The binder covers a surface made mostly of β-strands on a DUF1934 domain-containing protein from Granulicatella. Aliphatic and aromatic side chains lie there among threonines, glutamines and charged residues, and the connecting loops add further polar groups. The starting design is a 65-residue minibinder that meets this surface with three helices and a C-terminal tail.

Target sequence: MIRVHTKIIQAGETLQTELEAKIESIEWKVENEQLALSYQEKETQTKVDLLVSNGEIQLFRKGEVASQLLFQHQKKTKGRYQLAQGQEILFEIKTKNVEVSSDWKKISFEYQLSQLGENLGEFTVNMEILKENIVQ

Starting binder sequence: MTREERRRARVEARIRRVFGVKDPRLVASLYEAAHRYYKRIREEQGPLSDPQADVAYLNYLLEPP

All structures and outcomes here come from computation, and none has been measured. Each candidate is made from the best design so far, called the parent, and is compared with it.

## Candidate 1: Ala56→Trp

Binder Ala56, in helix 3, only grazes target Leu15. With tryptophan there, the modelled interaction is about as strong as before, and the parent stays. The indole reaches target Ile8, Leu15, Gln16 and Thr17, while binder Gln52 gains contact with Leu15 but loses its hydrogen bond to the backbone of target Thr14. The gains and the loss may cancel.

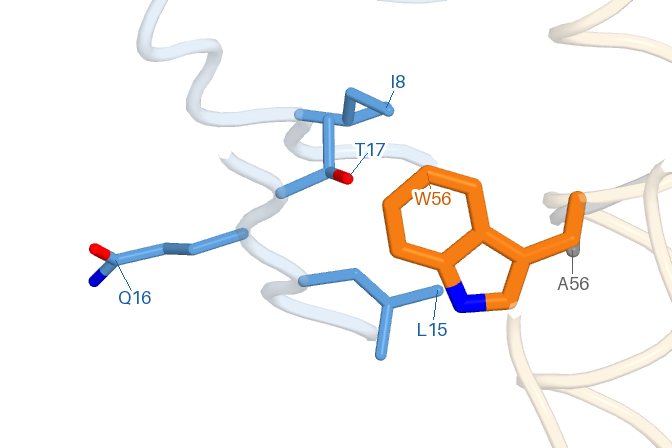
Ala56→Trp, with the old side chain in gray, the new one in orange, and target Ile8, Leu15, Gln16 and Thr17 in blue. Here and below, any dashes link polar atoms that lie close in one sampled model; the text follows the consensus of the predictions, so the two can differ.

## Candidate 2: Arg40→Tyr

In the binder's second helix, Arg40 rests against target Glu43. Tyrosine leaves the modelled interaction essentially unchanged and is not kept. Its ring holds the Glu43 contact and adds target Leu19, which apparently brings little net benefit.

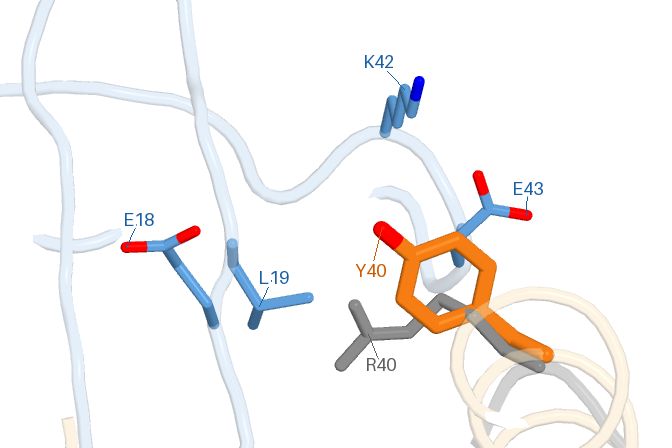
Arg40→Tyr beside target Glu18, Leu19, Lys42 and Glu43.

## Candidate 3: Gln45→Gly

Binder Gln45, in helix 2, hydrogen-bonds to the backbone of target Gln16. The modelled interaction holds steady with glycine, so the parent is retained. Glycine makes no lasting contact with the target, suggesting that the hydrogen bond is dispensable, perhaps because water serves equally well as a partner.

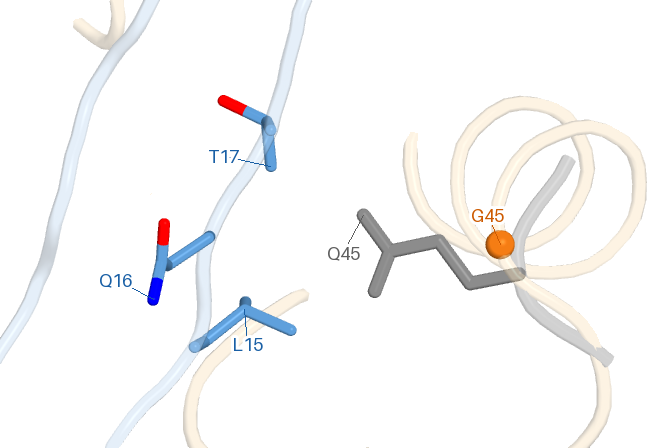
Gln45→Gly near target Leu15, Gln16 and Thr17.

## Candidate 4: Val18→Asp

Val18 in binder helix 1 lies against target Phe91 and Leu120 and makes a backbone hydrogen bond to Gln115. Aspartate weakens the modelled interaction and is dropped. The mutant cannot be placed reliably on the target, but a carboxylate probably pays heavily for shedding water beside these nonpolar side chains.

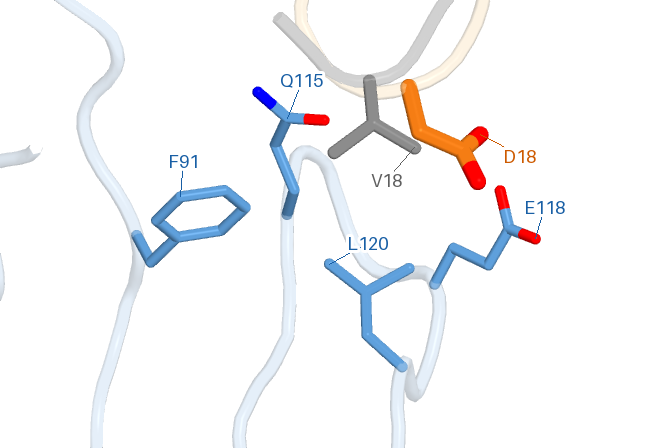
Val18→Asp with target Phe91, Gln115, Glu118 and Leu120.

## Candidate 5: Ala56→Ser

This mutation adds a hydroxyl to binder Ala56, which just reaches target Leu15. It makes no appreciable difference to the modelled interaction, and the parent stands. Serine touches Leu15 just as lightly, and binder Pro65 loses contact with target Val125 at no evident cost.

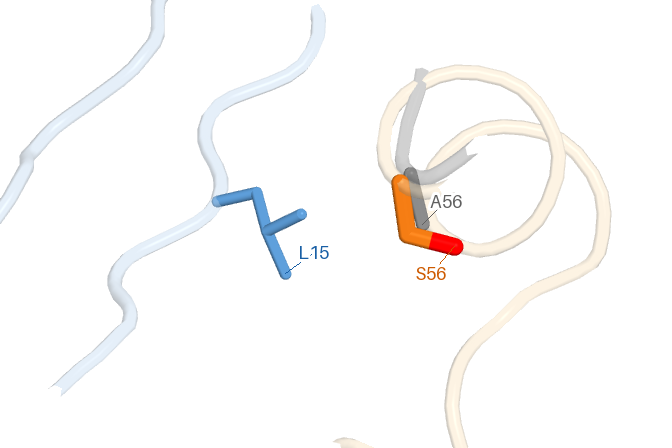
Ala56→Ser next to target Leu15.

## Candidate 6: Leu26→Ile

Binder Leu26, in helix 2, makes a hydrophobic contact with target Leu83. Swapping it for its β-branched isomer gives a modelled interaction of similar strength, and leucine remains. The predicted arrangement is too uncertain to tell whether isoleucine preserves the contact.

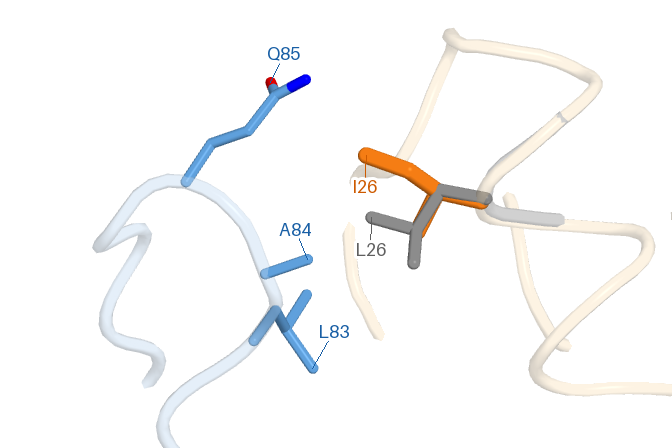
Leu26→Ile alongside target Leu83, Ala84 and Gln85.

## Candidate 7: Leu26→Phe

An aromatic ring replaces the same binder leucine opposite target Leu83. The modelled interaction gets neither stronger nor weaker, leaving the parent in place. Phenylalanine spreads across target Leu83, Ala84 and Gln85, so wider coverage alone seems to be worth little here.

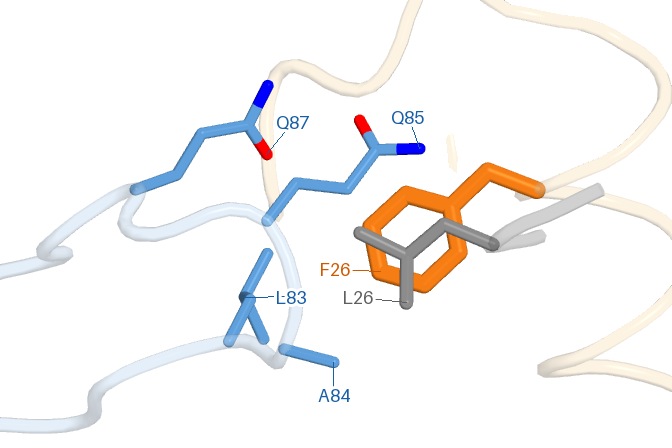
Leu26→Phe with target Leu83, Ala84, Gln85 and Gln87.

## Candidate 8: Phe19→Ile

From helix 1, binder Phe19 presses against target Leu83 and Ile89. The modelled interaction gets weaker with isoleucine, which is set aside. No dependable structure emerges, but a shorter, branched side chain may fail to fill the space that the ring occupies.

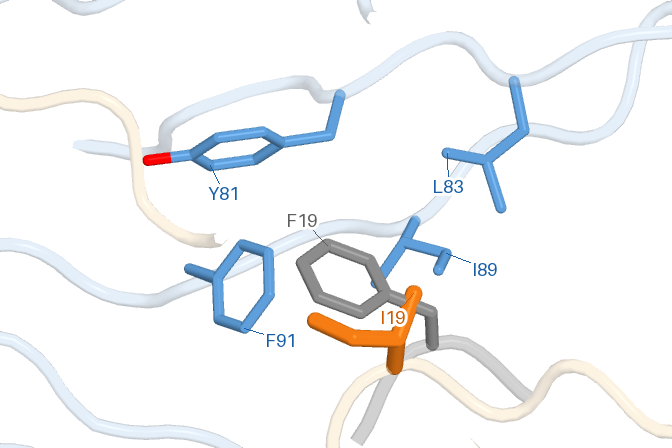
Phe19→Ile among target Tyr81, Leu83, Ile89 and Phe91.

## Candidate 9: Phe19→Val

Here valine takes the place of the binder ring that contacts target Leu83 and Ile89. The result is a weaker modelled interaction, so Phe19 stays. The new contacts are again uncertain. Taken together, the two substitutions suggest that this position needs size or aromatic shape as well as hydrophobicity.

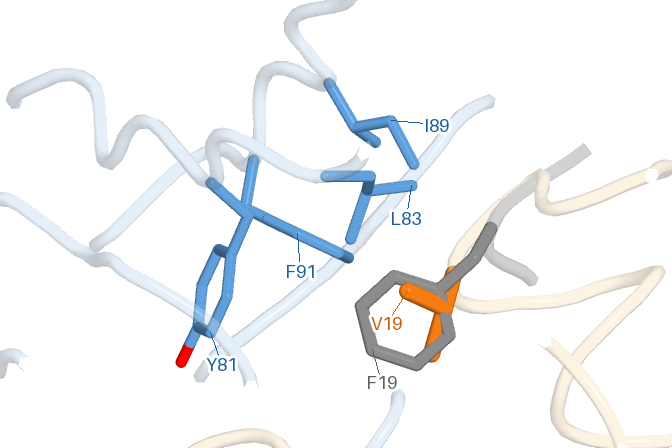
Phe19→Val among target Tyr81, Leu83, Ile89 and Phe91.

## Candidate 10: Arg40→Ile

This candidate removes the charge of binder Arg40, the neighbour of target Glu43. Little changes in the strength of the modelled interaction, and the mutation is not adopted. Isoleucine still contacts Glu43, as tyrosine does, which implies that this parent does not depend on a positive charge here.

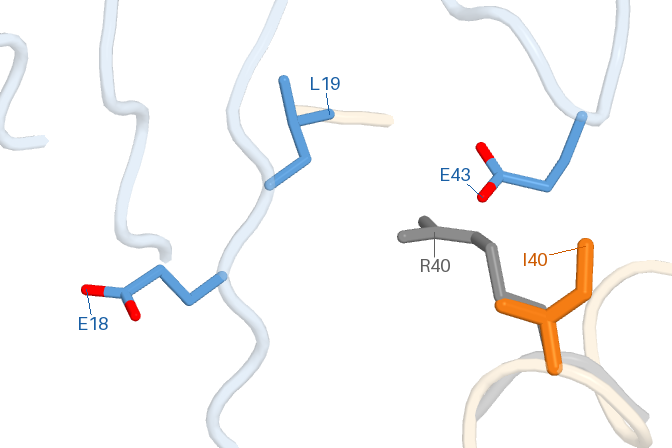
Arg40→Ile near target Glu18, Leu19 and Glu43.

## Candidate 11: Asn59→Ser

Binder Asn59, in helix 3, sits against target Ile8. With serine, the modelled interaction becomes far stronger, and this candidate is the new parent.

Serine keeps the Ile8 contact, and the gains appear elsewhere. Binder Arg40 forms a salt bridge with target Glu41, and binder Tyr60 and Leu61 make backbone hydrogen bonds to target Arg61, although binder Pro65 loses target Val125. The smaller side chain plausibly lets helix 3 settle into a position where these polar partners can meet.

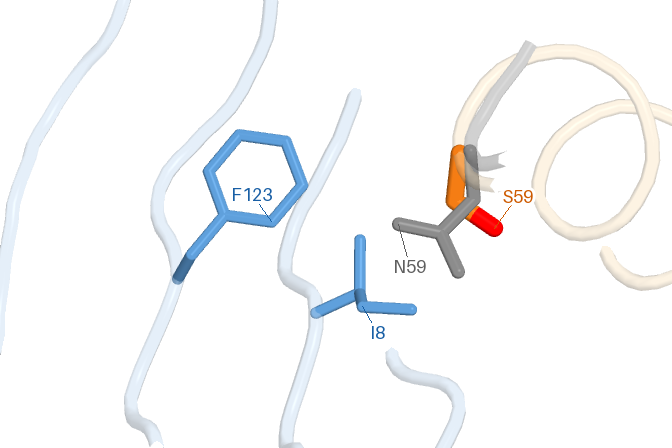
Asn59→Ser with target Ile8 and Phe123.

## Candidate 12: Glu63→Leu

In the new parent's tail, Glu63 contacts target Phe123 and makes a backbone hydrogen bond to target Arg61. Leucine yields a weaker modelled interaction and is discarded. It touches target Tyr111 as well as Phe123, but the hydrogen bond is gone. Its branched bulk may force the tail into a less favorable position.

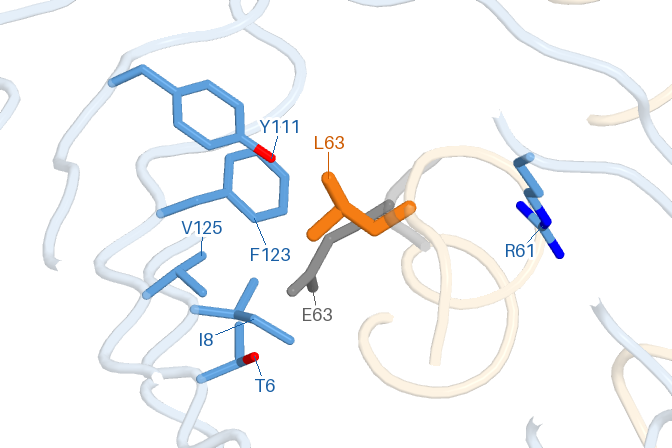
Glu63→Leu amid target residues including Arg61, Tyr111 and Phe123.

## Candidate 13: Ala56→Ser

Binder Ala56, still in glancing contact with target Leu15, now becomes serine in the parent that carries Ser59. The modelled interaction gets much weaker, and alanine is kept. Serine makes the same faint contact, so the contacts do not explain the drop. One possibility is that helix 3 tolerates either serine alone but not both, since serine favors helices less than alanine does.

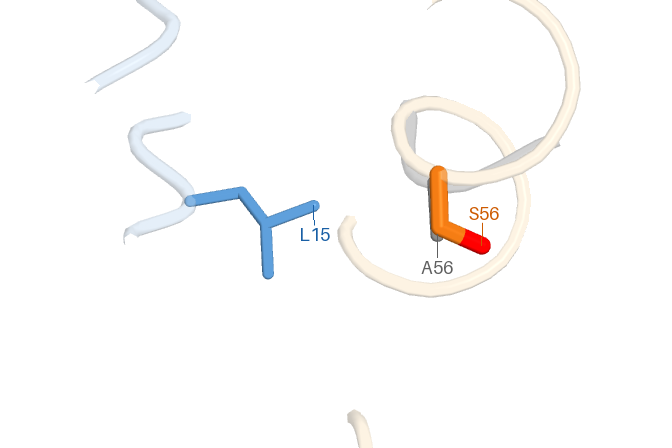
Ala56→Ser beside target Leu15.

## Candidate 14: Tyr60→Gln

Tyr60, in binder helix 3, leans on target Thr44 and has a backbone hydrogen bond to target Arg61. Glutamine greatly weakens the modelled interaction and goes no further. The geometry of this complex is unresolved. Glutamine has the same backbone groups to offer, so the likelier cause is loss of the ring, which may hold this end of the helix in place.

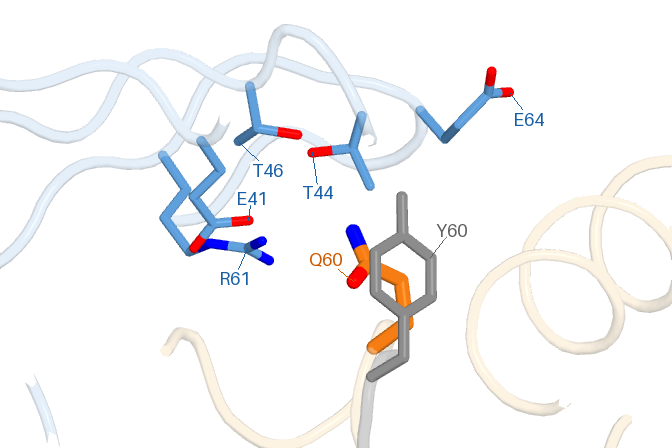
Tyr60→Gln with target Glu41, Thr44, Thr46, Arg61 and Glu64.

## Candidate 15: Glu63→Ala

Binder Glu63, with its contact to target Phe123 and backbone hydrogen bond to target Arg61, is cut back to alanine. This strengthens the modelled interaction, and the parent becomes Asn59→Ser + Glu63→Ala. Alanine retains Phe123 and loses the hydrogen bond. Because leucine also loses both the bond and the charge, size is the likely difference between them: a methyl group may suit these nonpolar surroundings without crowding them.

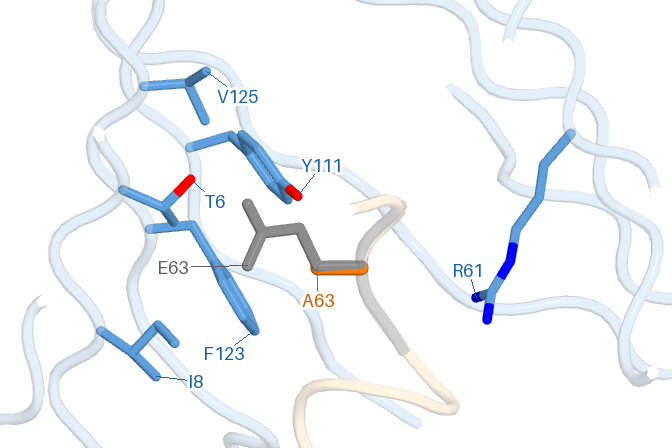
Glu63→Ala amid target residues including Arg61, Tyr111 and Phe123.

## Candidate 16: Leu58→Met

Binder Leu58, in helix 3, only brushes target Gln10. A stronger modelled interaction follows the change to methionine, which joins the parent. Its own contact with Gln10 remains marginal, while binder Pro64 gains contact with target Leu69 and binder Gly20 loses a backbone hydrogen bond to target Gln87. The flexible, unbranched side chain may help indirectly by altering how the binder sits, though its own contacts offer no explanation.

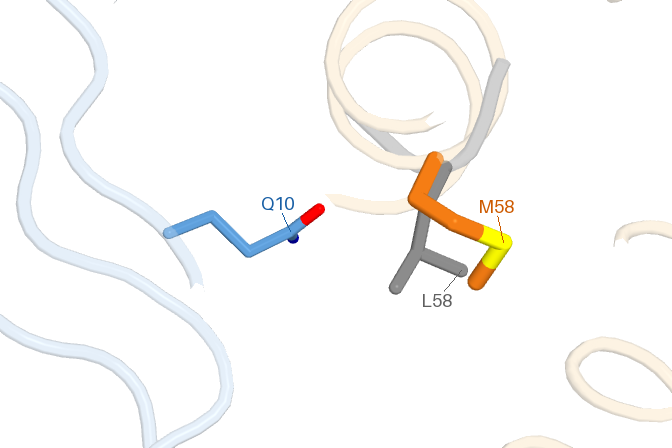
Leu58→Met next to target Gln10.

## Candidate 17: Tyr37→Phe

Tyr37, in binder helix 2, lightly touches target Thr17 and Thr44. Removing its hydroxyl leaves the modelled interaction much as it is, and the parent keeps tyrosine. Phenylalanine makes the same light contacts, and binder Leu30 now meets target Glu64. The hydroxyl appears to contribute little.

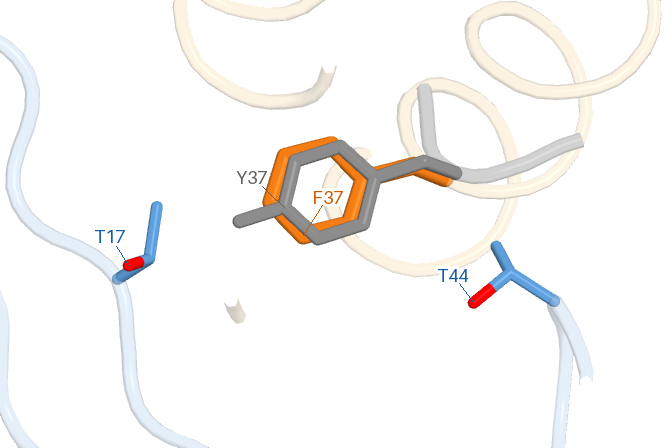
Tyr37→Phe near target Thr17 and Thr44.

## Candidate 18: Val21→Phe

Binder Val21, in the loop between helices 1 and 2, skims target Leu83. The modelled interaction weakens with phenylalanine, so valine stays. The ring lies against target Gln87 instead, and fitting it in may disturb the loop next to binder Val18 and Phe19.

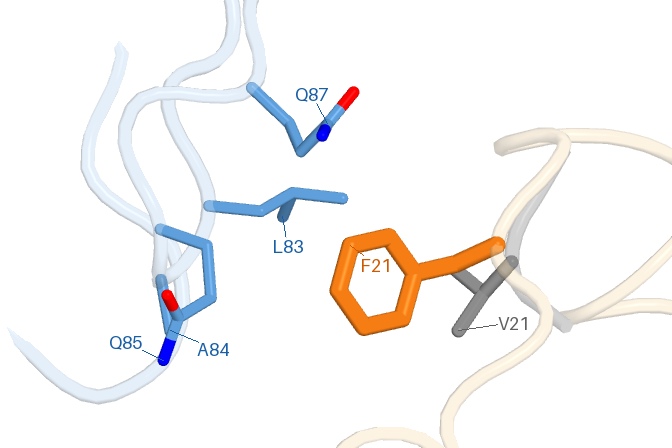
Val21→Phe with target Leu83, Ala84, Gln85 and Gln87.

## The resulting design

The best design is candidate 16, carrying Leu58→Met + Asn59→Ser + Glu63→Ala. Its modelled interaction is far stronger than that of the starting design, and its interface is predicted with confidence.

Final binder sequence: MTREERRRARVEARIRRVFGVKDPRLVASLYEAAHRYYKRIREEQGPLSDPQADVAYMSYLLAPP

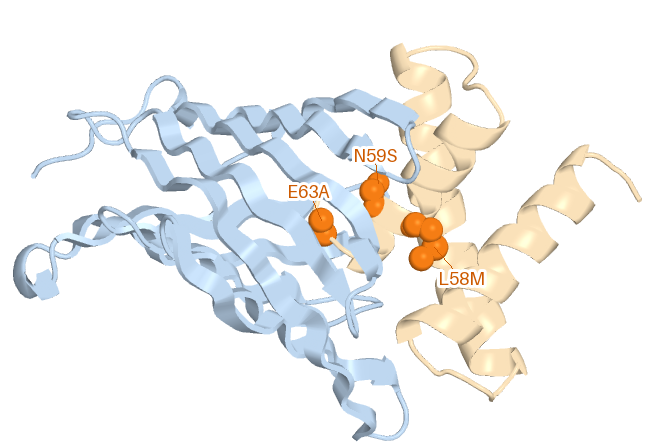
The whole final complex, with the target in pale blue, the binder in pale orange and the side chains changed by Leu58→Met + Asn59→Ser + Glu63→Ala as orange spheres.

## What this target wants from a binder

The predictions favor a hydrophobic anchor in helix 1, with binder Val18 against target Phe91 and Leu120, and the ring of binder Phe19 against target Leu83, Ile89 and Phe91. They also favor tyrosine at binder position 60, which in the final model contacts target Thr44 and Arg61 and hydrogen-bonds to Thr46. Nearby, small side chains are preferred: serine at 59 facing target Ile8, and alanine at 63 facing target Phe123. Methionine is preferred to leucine at 58. In this arrangement, binder Tyr60 and Leu61 make backbone hydrogen bonds to target Arg61.

Binder positions 26, 37, 40 and 45 tolerate the substitutions tried, although Arg40 gains its salt bridge only in a later parent than the one in which it is varied. The models argue against aspartate at 18, smaller aliphatic residues at 19, phenylalanine at 21, glutamine at 60, leucine at 63, and serine at 56 once Ser59 is present. Larger side chains that simply touch more of the target bring no predicted gain, and a mutation that is neutral in one parent needs checking again in the next.